The target is a bacterial nucleotidyltransferase domain-containing protein.

Target sequence: MSETPMTRQLSAEEMRRYRHSAEMRYLADQAQRDLRCQRAWQLARQAAALLKAQYGVSRVVAFGSLTHPGRFTRWSDLDLAARGLTAGNWLRAMSAVRALSDEIDINLVDVACCSPELATSILRDGVTL

Starting minibinder: MSRQSRIVARFVSALEGGLSEETLEAAYRLAFAELFAETDPKVRELLRKIRGILERLIRRVRQ

A model of the two together, with the target as the first chain:
Amino acid sequence: MSETPMTRQLSAEEMRRYRHSAEMRYLADQAQRDLRCQRAWQLARQAAALLKAQYGVSRVVAFGSLTHPGRFTRWSDLDLAARGLTAGNWLRAMSAVRALSDEIDINLVDVACCSPELATSILRDGVTL
Amino acid sequence: MSRQSRIVARFVSALEGGLSEETLEAAYRLAFAELFAETDPKVRELLRKIRGILERLIRRVRQ
Repeated sequence: MSETPMTRQLSAEEMRRYRHSAEMRYLADQAQRDLRCQRAWQLARQAAALLKAQYGVSRVVAFGSLTHPGRFTRWSDLDLAARGLTAGNWLRAMSAVRALSDEIDINLVDVACCSPELATSILRDGVTL
Repeated sequence: MSRQSRIVARFVSALEGGLSEETLEAAYRLAFAELFAETDPKVRELLRKIRGILERLIRRVRQ
């Protein structure tokens, strides 16, 4: 059993450089999240158009983290709710919209099958596409 | 391809032969087995949705 008794202290100049580098990485990470969010909105519109054109969907609503400023991260999925899906076409529709992007996963929800809690959240915070 | 997308594709493939009661029941058993073994909350939620769809289809076929 041993422990390291001390660590090297950084000079004031080294600390300033460290802080600047950390700040630049933080800002770059924010920029990447913002770009991903923009791509997610573009993808949502593409998916909505596909669903309406090919799967009989009458309305598509984006919800979840994308619709809450600051909550869409690099790990977030794109959440879409659709009206007009059937039990018979939901899997194919899901597969089709997921094929539109290798970067952002799409979760597709049939509005007719939502829990009351999820449906309320969609009505409150959702953005119609 | 993400793990969720592979799961969706697997179930799309399982139903390519049609929506007979036998085919739907086999897909349902697959969804149950996958859900029983799965620990990732996102994947579990997807599997629950697939199971729900299959239950509705099975009810329709049995009518």

All structures and outcomes here are computed predictions, and none has been confirmed by experiment.

What happens when the binder has K to A at position 42, in its third helix?

Result: The design is predicted to bind worse than the starting binder, which remains the incumbent. K42 forms a salt bridge with target D77, and with alanine there is no reliable bound arrangement. Losing that charge pair is the likely cause.

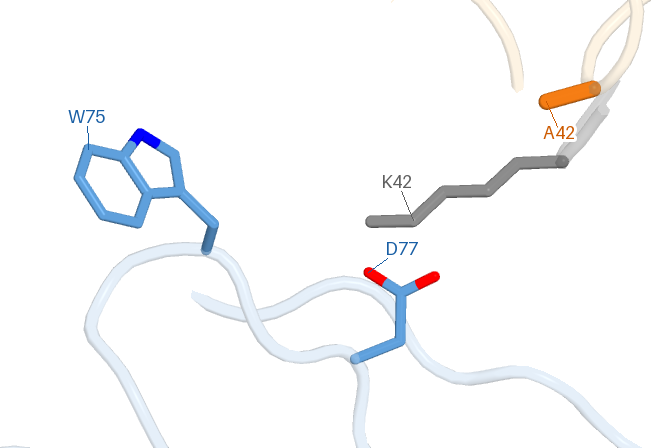
K to A at position 42, with the old side chain in gray, the new one in orange and target W75 and D77 in blue. Dashes in these pictures mark polar contacts in a single prediction; a bond that most other predictions lack is treated as absent in the text.

What about Q to L at position 4 together with L to N at position 46?

Result: The pair is predicted to diminish binding greatly. Binder Q4, in the first helix, grazes target R98, while binder L46, in the third, lightly touches target W90 and M94. The variant cannot be placed with confidence. A polar asparagine may suit that hydrophobic patch poorly, but either swap could be responsible.

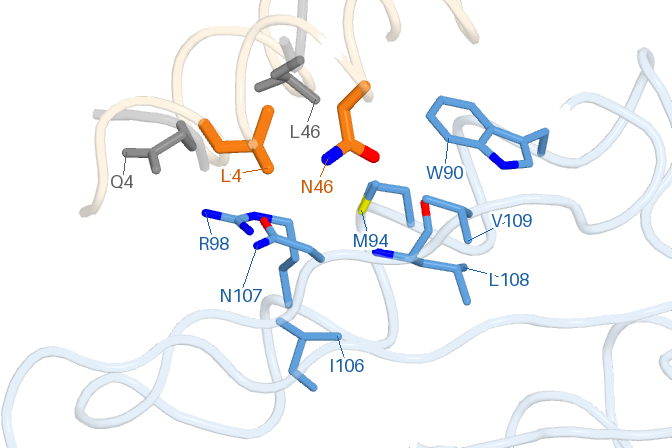
L to N at position 46 and Q to L at position 4, with target residues including W90, M94 and R98.

How does S to A at position 5, in the first helix, fare?

Result: It is predicted to bind far worse. Binder S5 hydrogen-bonds to target R98, and the alanine design has no dependable binding mode. Alanine lacks only serine's hydroxyl, which suggests that this bond matters.

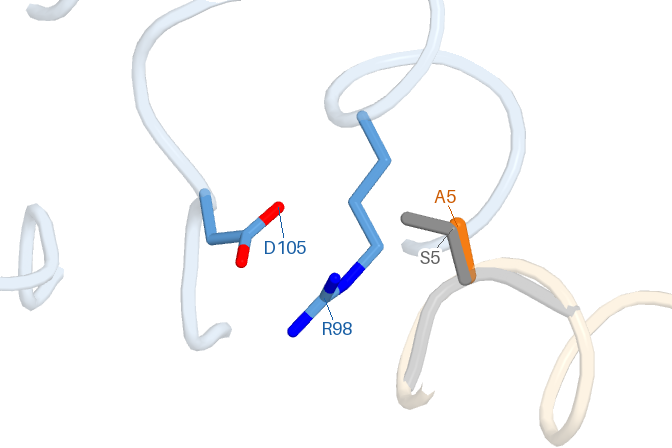
S to A at position 5, overlaid on the earlier pose, with target R98 and D105.

And S to D at position 5?

Result: This swap is predicted to diminish binding sharply. Aspartate could in principle replace serine's hydrogen bond with a salt bridge to target R98, yet no trustworthy complex emerges. The site may need serine's small size, and the acidic target D105 may repel the added charge.

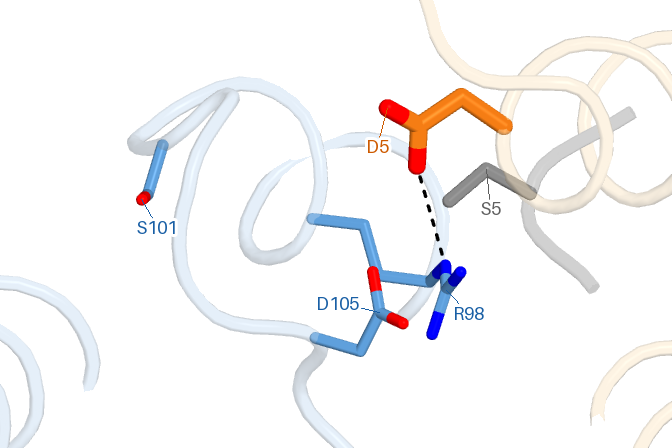
S to D at position 5, with target R98, S101 and D105.

What does Q to Y at position 4 do?

Result: The design is predicted to bind much worse. Glutamine only brushes target R98, and the tyrosine variant's placement is uncertain. The ring may be too bulky for this polar spot, though so faint a contact does not explain the size of the loss.

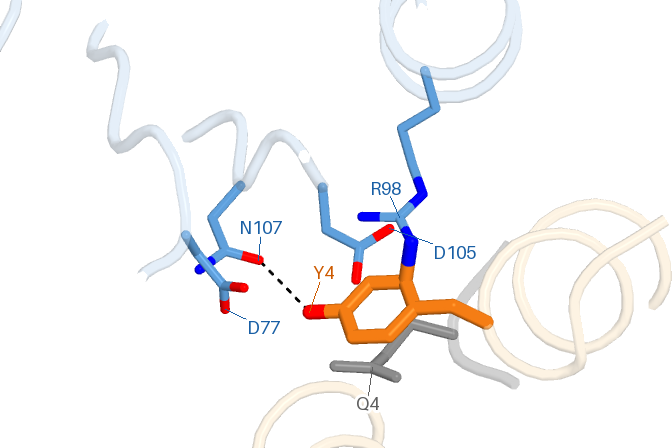
Q to Y at position 4, with target D77, R98, D105 and N107.

What comes of pairing S to Y at position 5 with L to W at position 57?

Result: Together they are predicted to diminish binding severely. Large rings replace both the serine that bonds to target R98 and the third-helix leucine that rests against target A87, leaving no convincing fit. The earlier swaps at position 5 suggest that losing serine could suffice, so the tryptophan's share is unknown.

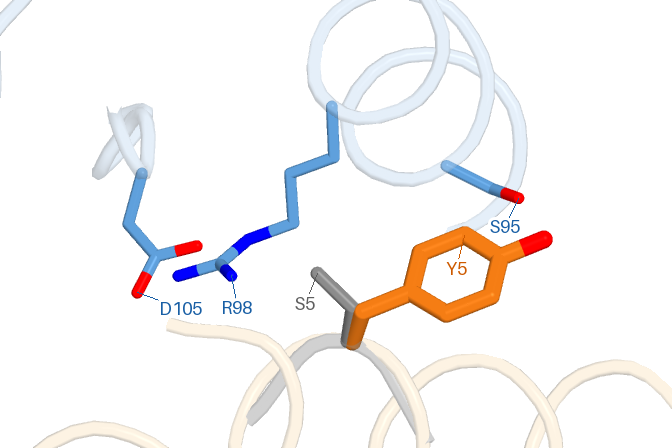
S to Y at position 5, overlaid on the earlier pose, with target S95, R98 and D105.

How about Q to E at position 4 with K to A at position 49?

Result: This design is predicted to bind worse. In the incumbent, Q4 skims target R98, and K49, in the third helix, lies against target W90. The new contacts cannot be read reliably, and this design alone cannot separate the two swaps.

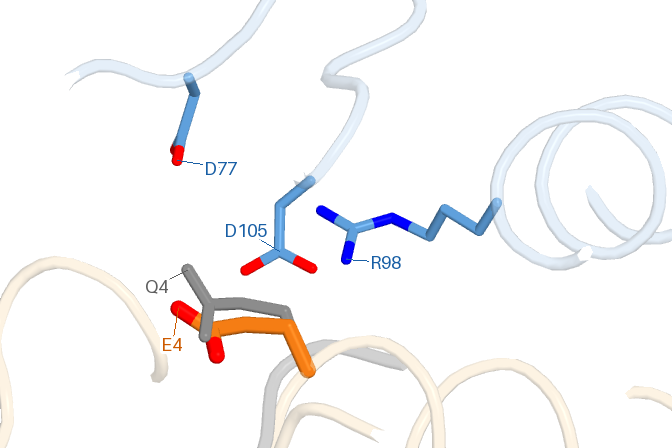
Q to E at position 4, with target D77, R98 and D105.

What follows from L to V at position 57?

Result: The swap is predicted to diminish binding greatly. Leucine sits against target A87, whereas the valine design finds no well-defined position. In this incumbent, that end of the interface may depend on leucine's longer reach.

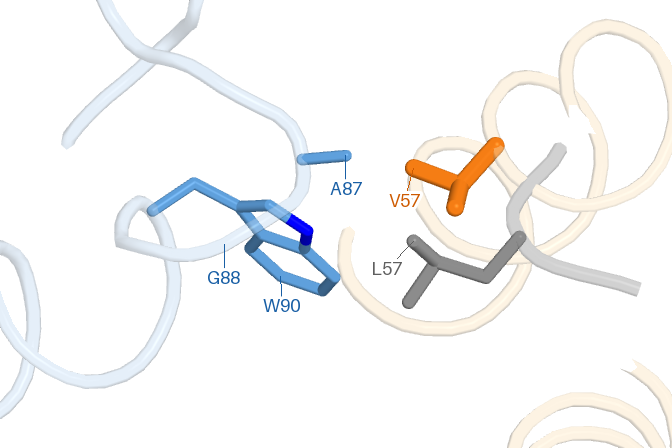
L to V at position 57, with target A87, G88 and W90.

What happens with L to R at position 19 and R to E at position 60?

Result: The design is predicted to bind far better and becomes the incumbent, carrying both swaps forward. Neither old residue has a consistent target contact. Now binder R19, in a loop, lies against target G88 and hydrogen-bonds to its backbone. In the binder's third helix, E60 just reaches target A87, and R56 settles against that same residue. A firmer hold on this target loop plausibly outweighs having R19 near the positive target R92, though neither swap is tested alone.

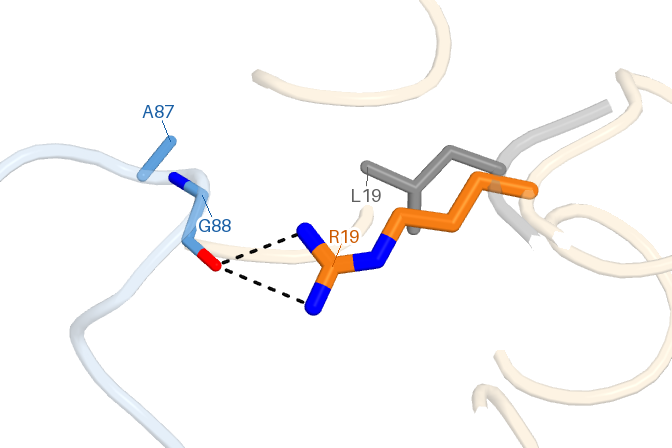
L to R at position 19, with target A87 and G88.

How do A to N at position 9 and F to V at position 11 fare together?

Result: These first-helix swaps are predicted to diminish binding sharply. Binder A9 grazes target S95 and binder F11 presses against target L91, but the variant has no reliable placement. Valine may cover the leucine too little, asparagine may crowd the serine, or both.

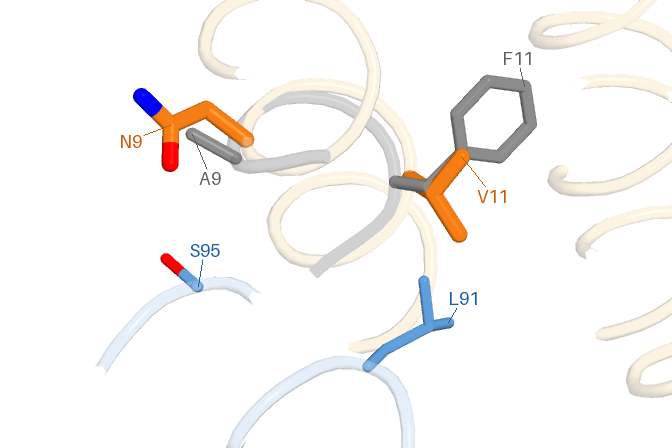
A to N at position 9 and F to V at position 11, overlaid on the earlier pose, with target L91 and S95.

What does Q to E at position 4 do alone?

Result: It is predicted to bind far worse. Neutral glutamine lightly touches target R98 and D105, while glutamate puts a negative charge close to D105. Since the two side chains have nearly the same shape, repulsion is the likely explanation.

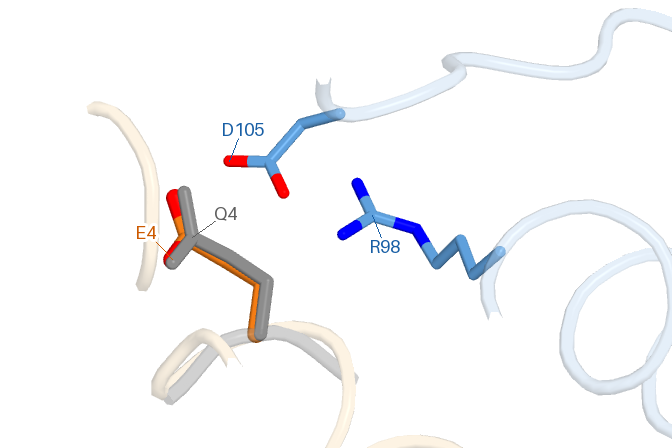
Q to E at position 4, with target R98 and D105.

What about I to T at position 50, in the third helix?

Result: This swap is predicted to diminish binding greatly. Threonine still meets target L91, as isoleucine does, and binder V8 gains a contact with that leucine, so the contacts do not explain the loss. A smaller, more polar side chain may simply match this hydrophobic surface less well.

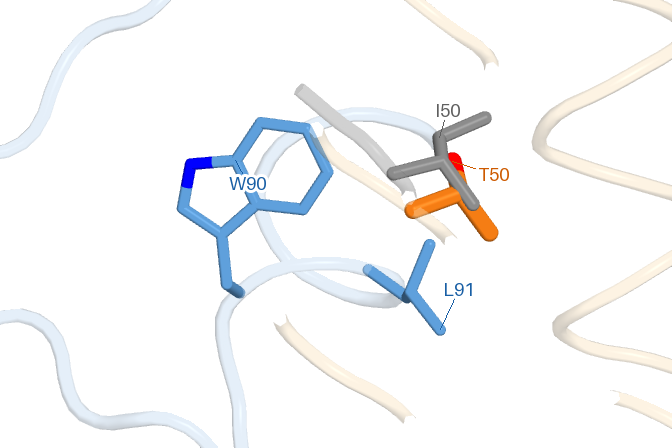
I to T at position 50, with target W90 and L91.

What does K to A at position 49 do alone?

Result: It is predicted to boost binding, and A49 joins the incumbent. Both lysine and alanine lie against target W90, so alanine may keep the contact without the cost of confining a long, charged chain. The earlier loss when this swap accompanies glutamate at position 4 therefore probably comes from the glutamate.

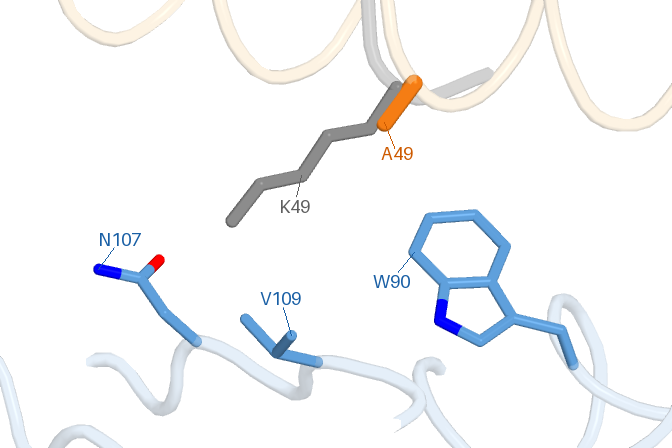
K to A at position 49, with target W90, N107 and V109.

What comes of R to L at position 56 with L to I at position 57?

Result: The design is predicted to bind much worse. Binder R56 and L57 both rest on target A87, and their replacements yield no dependable complex. Hydrophobic character alone seems insufficient beside this loop, but the loss cannot be assigned to either swap.

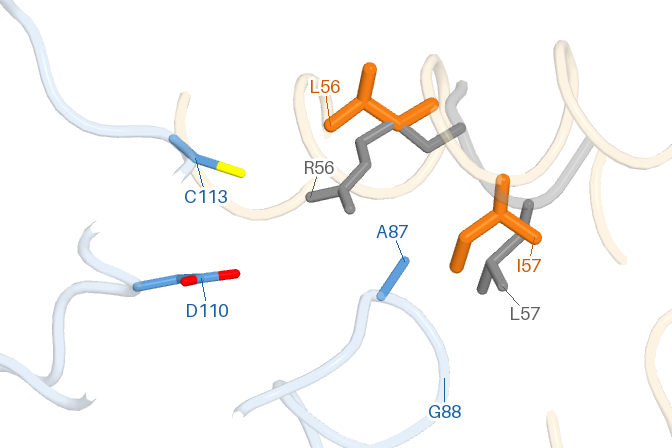
R to L at position 56 and L to I at position 57, with target A87, G88, D110 and C113.

How about E to A at position 34 with I to N at position 53?

Result: The pair is predicted to boost binding, and both swaps enter the incumbent. Binder I53, in the third helix, lies against target A87 and W90. Asparagine keeps the W90 contact and hydrogen-bonds to the backbone of A87. Position 34, in the second helix, makes no lasting target contact before or after. The new bond is the more plausible cause, since loops often leave backbone groups free to pair, but no design isolates it.

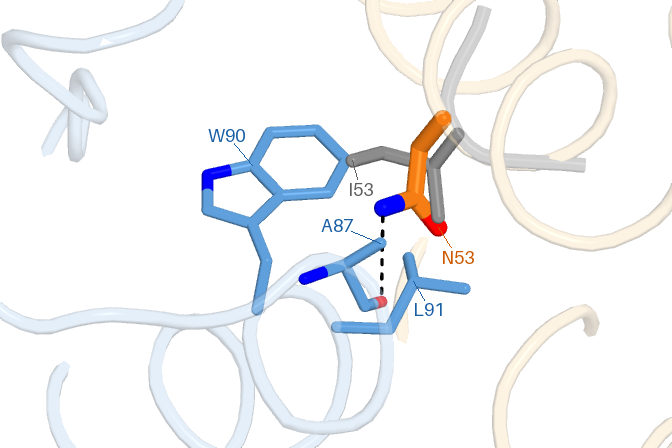
I to N at position 53, with target A87, W90 and L91.

What happens with R to K at position 19 and L to V at position 57?

Result: The design is predicted to bind about as well, and the incumbent stays. Lysine keeps the hydrogen bond to the backbone of target G88, though not arginine's snug contact, and valine still touches target A87. The same valine swap is costly in the starting binder, so the bonds since added to this loop may make position 57 more tolerant. The lysine could also be compensating.

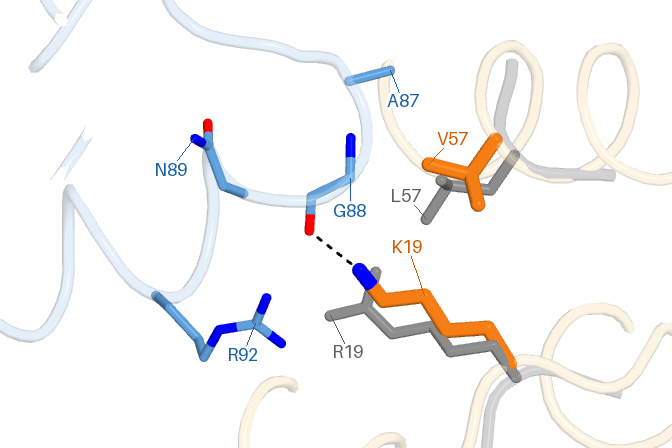
R to K at position 19 and L to V at position 57, with target A87, G88, N89 and R92.

How does F to L at position 11 fare?

Result: It is predicted to diminish binding severely. Phenylalanine covers target L91, and with leucine the binder cannot be confidently positioned. Both side chains are hydrophobic, so the ring's size or flat shape probably matters, in keeping with the earlier design that has valine here.

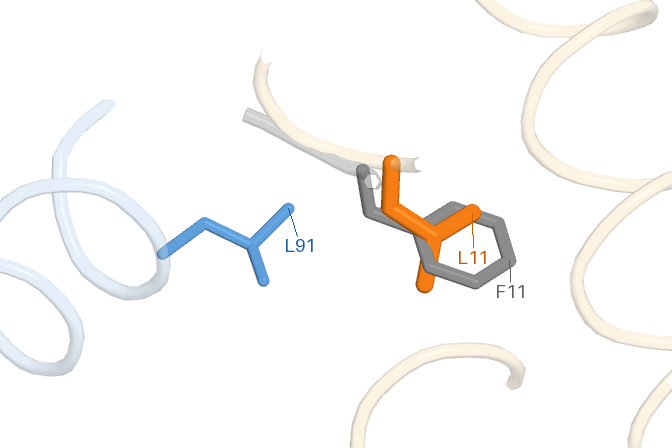
F to L at position 11, overlaid on the earlier pose, with target L91.

What about S to V at position 5?

Result: The design is predicted to bind far worse. Valine only brushes target R98, where serine makes a hydrogen bond. Binder Q4 picks up a bond to R98, but binder S2 loses its bond to target D105. As with alanine, aspartate and tyrosine, the result points to a need for a small side chain bearing a hydroxyl.

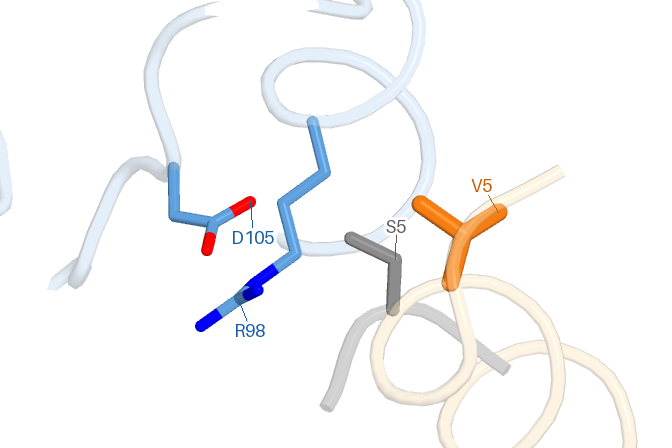
S to V at position 5, with target R98 and D105.

Which design is best overall?

It is the incumbent with L to R at position 19, E to A at position 34, K to A at position 49, I to N at position 53 and R to E at position 60. It is predicted to bind far better than the starting binder, and its interface is modelled with confidence.

Final sequence: MSRQSRIVARFVSALEGGRSEETLEAAYRLAFAALFAETDPKVRELLRAIRGNLERLIREVRQ

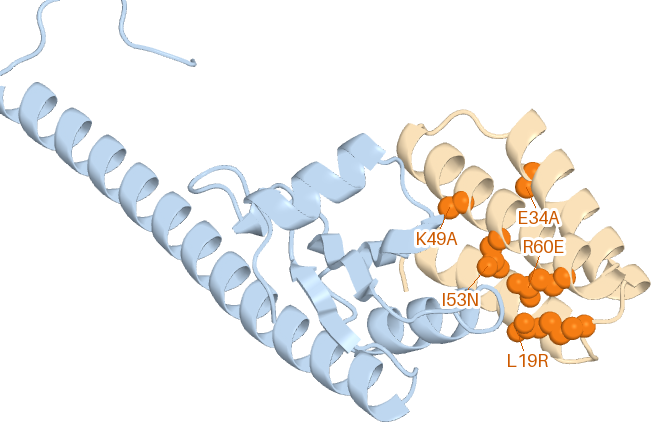
The whole final complex, with the target in pale blue, the binder in pale orange and the side chains that differ from the start as orange spheres.

What does this target want from a binder?

The predictions favor a hydrophobic center over target W90, L91 and M94, supplied by binder V8, F11, V12, L46, A49 and I50. They prefer an aromatic ring at position 11, isoleucine over threonine at 50, and alanine over lysine at 49.

Around that center, they favor well-placed polar groups. Binder S5 bonds to target R98, binder S2 to target D105, and binder K42 to target D77 and the backbone of W75. Binder E16 also forms a salt bridge with target R92, though no swap tests it. At the target's A87 and G88 loop, the favored designs offer backbone hydrogen bonds from asparagine at position 53 and arginine or lysine at 19. Nearby, binder L57 rests on target A87 and binder R56 on target C113.

The predictions argue against replacing serine at position 5, putting an acid or a bulky ring at 4, removing the positive charge at 42, shrinking 11 or making 50 polar. They also suggest caution at 56 and 57, where valine at 57 is tolerated only in a design that already bonds to the target loop.